# A minibinder on the surface of a bacterial YCII-related protein

The binder covered a patch of helix, strands and loops on a bacterial YCII-related domain-containing protein, where nonpolar side chains lay among charged ones. All structures and binding effects described here were computed, and none was measured.

Target sequence: MKSIFIFILLLSVCLTYGQTKDTINLNPNYDQSLADKLGGDDYGMKSYFLVILKTGTNTTTDRELISQSFRGHLYNIDKLVREGKLIVVGPLGENTMNYRGIFILNNIKTIEEAKELLLSDPAIKNSFLDYDVISWYGSAALPEYLPYSDKIWKLKP

The 65-residue starting minibinder, which served as the first lead: QSLMMFFWMSQDLIRKVLQSIYNDLKKRGNDENAAAVQAVLDDPGLTDYQFKVKSFKHYQEYNNQ

In silico complex, binder last:
Amino acid sequence: MKSIFIFILLLSVCLTYGQTKDTINLNPNYDQSLADKLGGDDYGMKSYFLVILKTGTNTTTDRELISQSFRGHLYNIDKLVREGKLIVVGPLGENTMNYRGIFILNNIKTIEEAKELLLSDPAIKNSFLDYDVISWYGSAALPEYLPYSDKIWKLKP
Amino acid sequence: QSLMMFFWMSQDLIRKVLQSIYNDLKKRGNDENAAAVQAVLDDPGLTDYQFKVKSFKHYQEYNNQ
């Protein structure tokens, strides 16, 4: 009889401890199938690259080169968005840090790969823009806004 | 769209483009359009957005001649 009581008490303590820890840390809304589909870790997060575009060194007044370079910039953005590699993009307002805009790149594995994508951009290639590439830890659900974003533009940029 | 490209450009780069347009308009004797361009360059009250939109309007009009 004493050995049975000790065994029951030890099982009760272990079950209570485990249940308390698991309950506190669990998300009751967790959807494993969705998390797996989106490639989220246990925190629903994944790694991206943040690109900070900034003013480049080219100070030319050649209007044709400027126009070709920035039209090509918009074309390269559109291409990377269609390929699913660019999921957040936008220019910044004028600022004292000379920051021009941001990209968030998706499913790009290395800084070298990111830099190769950026070299296809004529505004970068011609040094009207420069950039920094930084790893960024964000929600794995971030790309899920894109179908809604595609429904709300009237005029192509 | 060409307007969007101006939002990716610095104001310094846009001012160089507008100055080049102004100089060409003056050379051609188009004083009215040159003054309109100069008015954008000289307006201290424009927000970044307003400056880029107004500058693009003159850029587009100049290129569509």

## The hydrophobic pocket and its rim

The first design combined Trp8→Val/Val17→Asp. The binder's Trp8 had filled a pocket lined by target residues including Leu53, Phe70, His73, Ile77, Pro91 and Phe103, while Val17 had rested against the target's Arg63 and Ile66. Predicted binding was far weaker, and the binder could not be placed reliably. An underfilled pocket and a charge beside Ile66 were both plausible causes, but their effects could not be separated.

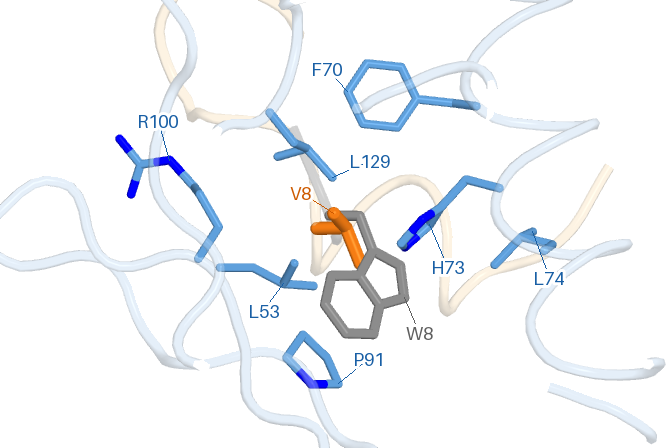
Trp8→Val near target Phe70, His73 and Pro91, with the old side chain in gray, the new one in orange and target residues in blue. Dashes in these pictures mark polar contacts in a single prediction; the text counts only contacts that most of the models share.

Gln11→Glu altered a residue in the binder's second helix that touched the target's Glu94 and hydrogen-bonded to it through its own backbone. The modelled interaction was about as strong as before. The new acid sat near a like charge, but the backbone bond, which needed no particular side chain, survived.

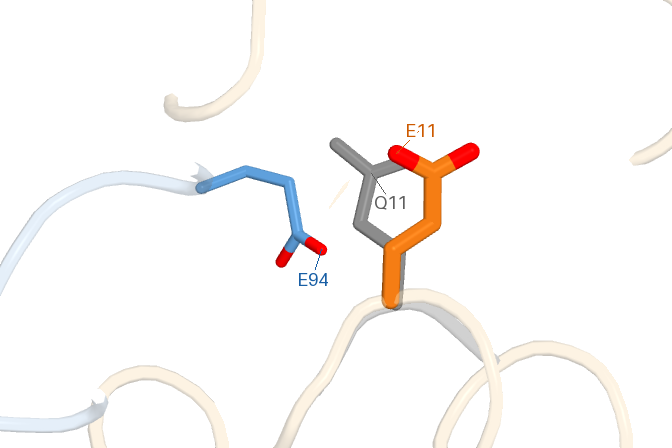
Gln11→Glu beside target Glu94.

In the preceding binder loop, Ser10→Tyr enlarged a residue that lay against the target's Arg100. Predicted binding hardly moved. Tyrosine kept that contact and reached target Thr55, while the binder's Trp8 lost touch with Arg100, so small gains and losses may have cancelled.

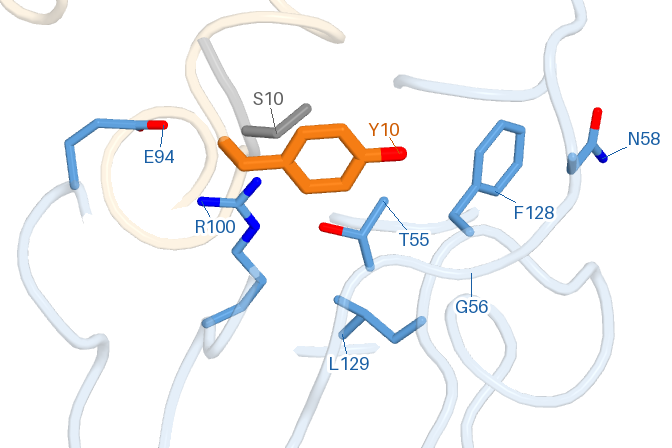
Ser10→Tyr with target Thr55, Arg100 and their neighbours.

Next door, Met9→Phe replaced a side chain that touched the target's Ile66 and Phe70. The modelled interaction became much weaker. The ring met the same partners, but binder Leu13 lost target Phe70, binder Val17 lost target Arg63, and binder Lys16 lost its hydrogen bond to the backbone of target Thr59. A rigid ring in place of flexible methionine probably displaced the second helix.

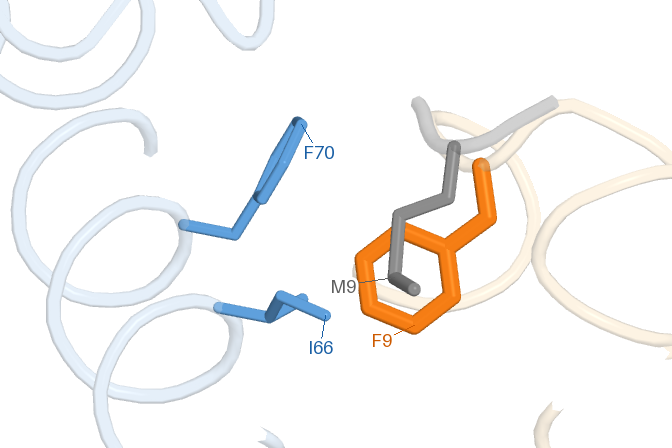
Met9→Phe against target Ile66 and Phe70.

## Along the binder's first two helices

Met5→Tyr changed a first-helix residue whose partner was the target's Phe70. Predicted binding was weaker than for the current lead. Tyrosine extended the contact to target Arg71 and Leu74, yet the bond from binder Lys16 to target Thr59 disappeared. Accommodating the ring may have disturbed the fit elsewhere.

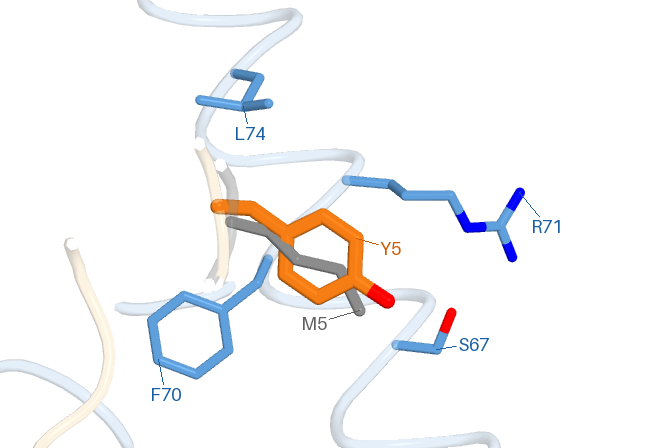
Met5→Tyr facing target Ser67, Phe70, Arg71 and Leu74.

On the second helix, Ile21→Trp replaced a residue that leaned on the target's Arg63. There was no appreciable change in predicted binding. Tryptophan found no lasting partner, and nearby contacts were both gained and lost, suggesting that the isoleucine contact had contributed little.

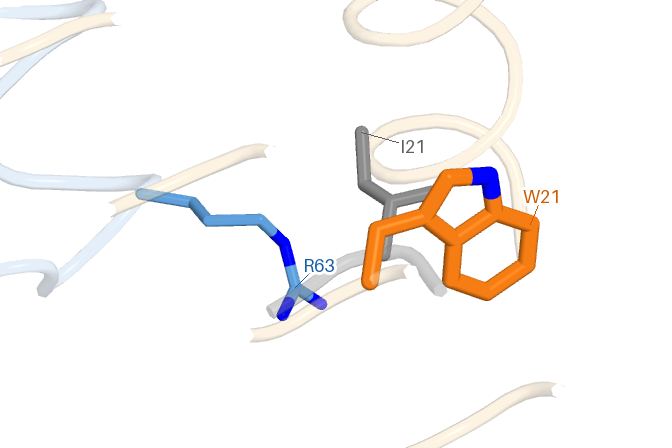
Ile21→Trp near target Arg63.

Phe7→Pro/Lys16→Gly edited both helices. Phe7 had touched the target's Pro91, and Lys16 had lain against target Thr61 while bonding to Thr59. This pair weakened the modelled interaction. Proline still met Pro91, but glycine only grazed Thr61, and a new salt bridge from binder Lys52 to target Glu94 did not compensate. Proline and glycine both tend to destabilize helices, so either edit could have been responsible.

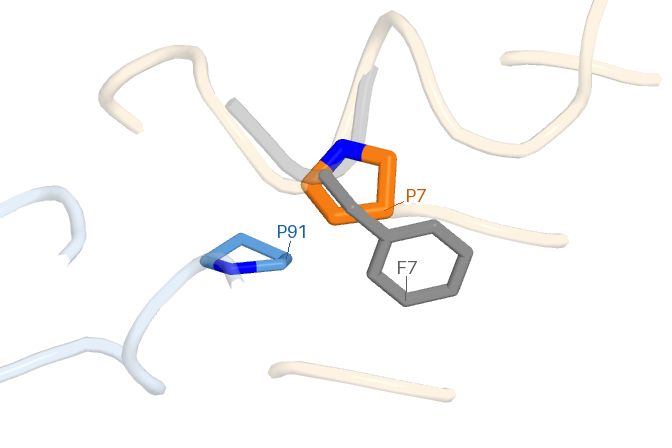
Phe7→Pro beside target Pro91.

Leu13→Met varied a second-helix residue nestled among the target's Ile66, Phe70 and Phe128. Predicted binding held steady. Methionine kept the same partners, as might be expected of a nonpolar side chain of similar size.

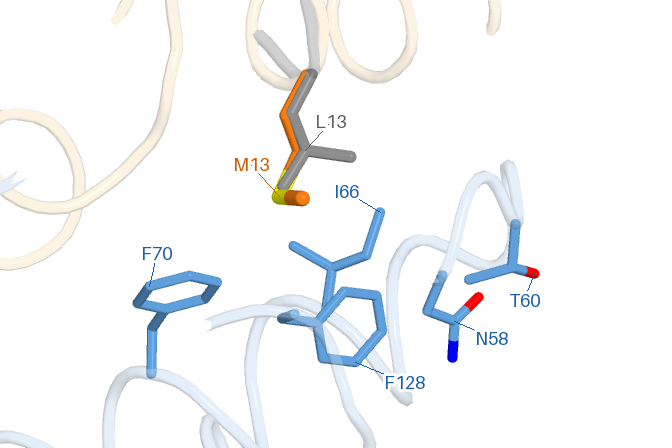
Leu13→Met among target Ile66, Phe70 and Phe128.

## The edges of the footprint

In the binder's fourth helix, Tyr59→Phe removed the hydroxyl from a residue hydrogen-bonded to the target's Ser67. The modelled interaction was essentially unchanged. Phenylalanine merely brushed Ser67, so the bond had probably been worth little, as is common where water can substitute.

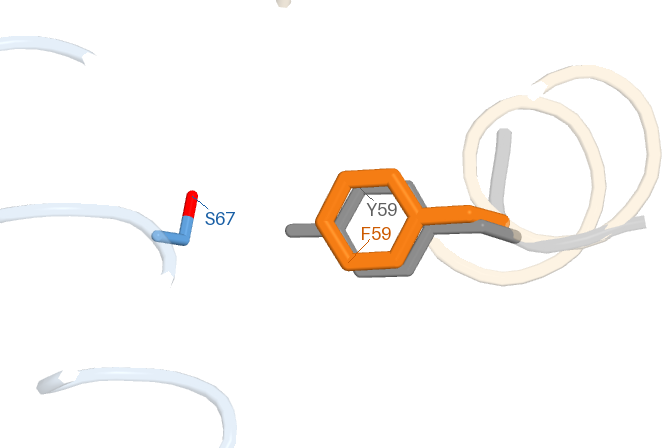
Tyr59→Phe next to target Ser67.

Met4→Leu altered a first-helix residue in contact with the target's Leu74, Pro91 and Pro157. The design matched the current lead in predicted binding. Leucine reached the same residues and apparently supplied an equivalent nonpolar surface.

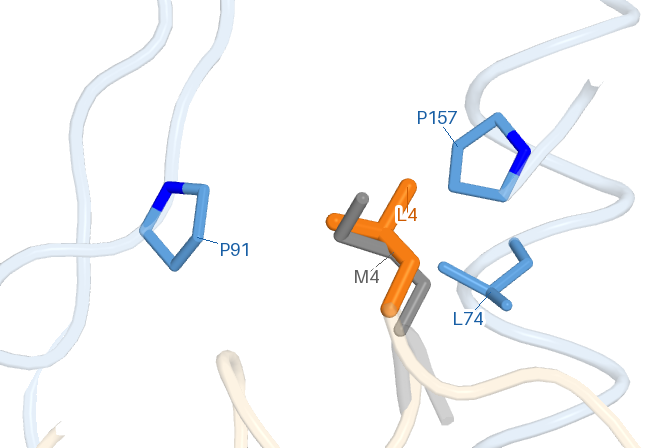
Met4→Leu with target Leu74, Pro91 and Pro157.

Met4→Val put a shorter side chain in place of that same methionine. Again, predicted binding stayed about level. Valine retained only target Pro157, which suggested that the contacts with Leu74 and Pro91 were dispensable at this position.

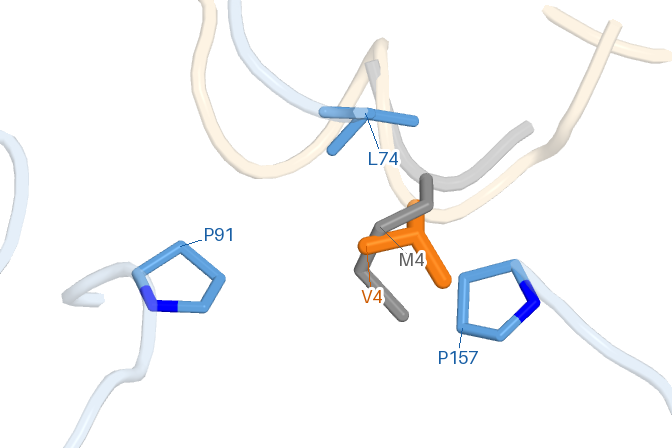
Met4→Val with target Leu74, Pro91 and Pro157.

Asp48→Glu lengthened a fourth-helix acid that touched the target's Gly93 and Glu94 and hydrogen-bonded to the Glu94 backbone. This made little difference to the modelled interaction. Glutamate preserved those contacts and the closeness of like charges, presumably leaving the local balance intact, although binder Lys16 lost its bond to target Thr59.

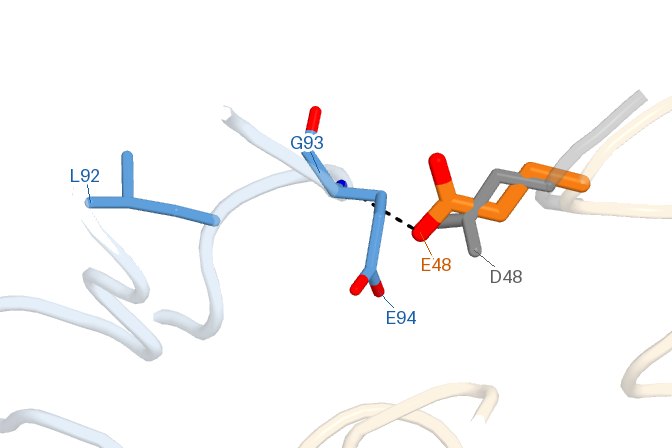
Asp48→Glu alongside target Leu92, Gly93 and Glu94.

## Between the target's helix and strands

Val17→Ile added a carbon where the binder's second helix met the target's Arg63 and Ile66. Predicted binding remained much the same. Isoleucine touched the same pair, so the extra bulk seemed to fit without adding anything useful. The starting design was still the current lead.

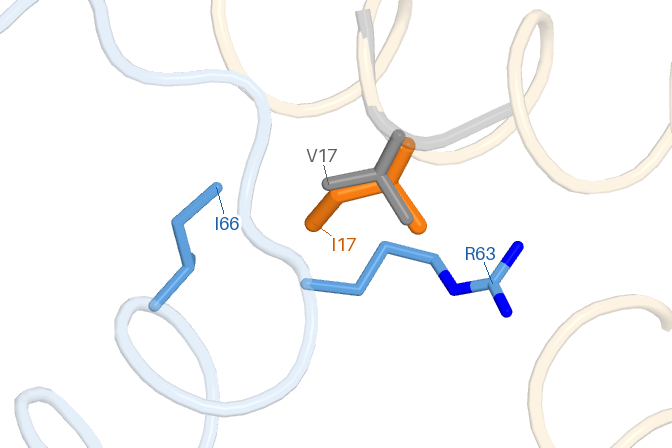
Val17→Ile against target Arg63 and Ile66.

Leu13→Glu placed an acid where leucine had contacted the target's Ile66, Phe70 and Phe128. Predicted binding was stronger, and this design became the current lead. Glutamate stayed against Phe70, gave up the other partners and formed a salt bridge with target Arg100. Among other shifts, the backbone of binder Trp8 gained a hydrogen bond to that arginine. Since methionine had made no difference here, charge pairing was the likely advantage, outweighing the lost nonpolar contacts.

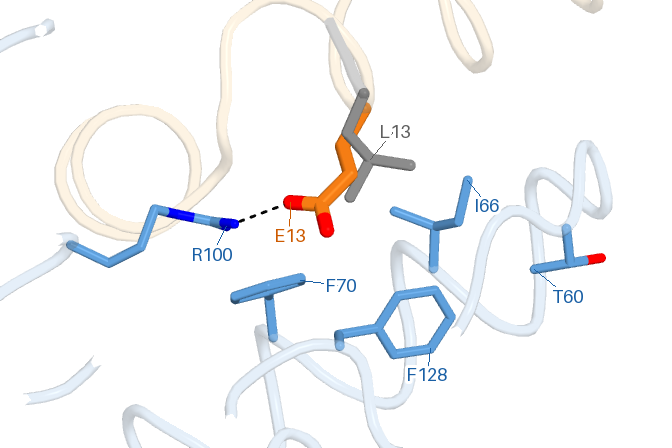
Leu13→Glu among target Ile66, Phe70, Arg100 and Phe128.

## The binder's amino-terminal end and the target's Glu94 loop

With Glu13 in place, Phe7→Arg replaced the first-helix ring that rested on the target's Pro91. The modelled interaction got stronger, and the edit was carried forward. Arginine still lay against Pro91, while binder Asp48 lost its bond to the backbone of target Glu94. These contacts did not explain the gain.

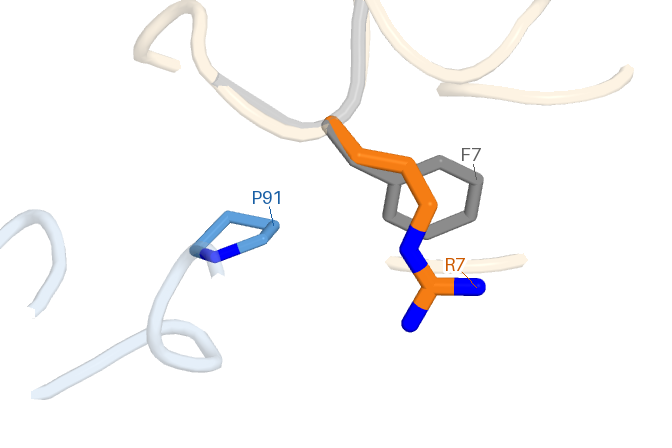
Phe7→Arg beside target Pro91.

Gln1→Asp/Asp48→Glu was built on the current lead bearing Arg7 and Glu13. There, Gln1 touched the target's Arg71, and Asp48 touched the like-charged target Glu94. Together the edits strengthened predicted binding, and both were kept. Asp1 formed a salt bridge with Arg71, Glu48 regained target Gly93 and the bond to the Glu94 backbone, and binder Gln11 gained a hydrogen bond to Glu94. The salt bridge was an attractive explanation, but Asp48→Glu had been tested alone only in a different background, so neither edit could take sole credit.

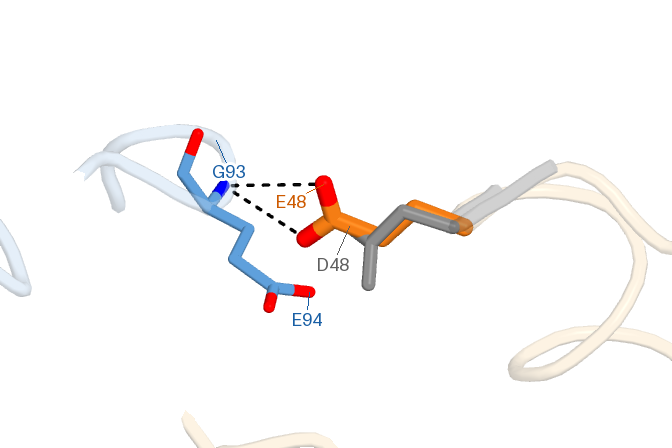
Asp48→Glu alongside target Gly93 and Glu94.

## The whole interface

The best design overall carried Gln1→Asp/Phe7→Arg/Leu13→Glu/Asp48→Glu. Its interface was modelled with confidence, and its predicted binding was far stronger than that of the starting design.

Final sequence: DSLMMFRWMSQDEIRKVLQSIYNDLKKRGNDENAAAVQAVLDDPGLTEYQFKVKSFKHYQEYNNQ

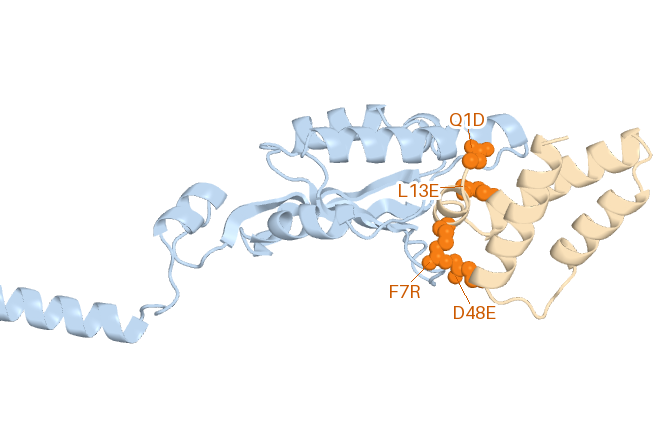
The final complex, with the target in pale blue, the binder in pale orange and the side chains that differ from the start as orange spheres.

The predictions favored a binder with a nonpolar centre and acids placed to meet the target's arginines. Binder Trp8 filled the pocket and appeared to be the anchor, although it was never edited alone, and flexible methionines at positions 5 and 9 covered target Phe70. Glutamate at position 13 paired with target Arg100, and arginine was preferred to phenylalanine at position 7. Aspartate at position 1, facing target Arg71, was favored in combination with glutamate at position 48.

Binder positions 4, 10, 11, 21 and 59 tolerated the replacements tried, and position 17 accepted either valine or isoleucine. The predictions argued against aromatic rings at position 5 and especially position 9. They also disfavored shrinking Trp8 while charging position 17, and introducing proline at 7 together with glycine at 16 in the helices that faced the target.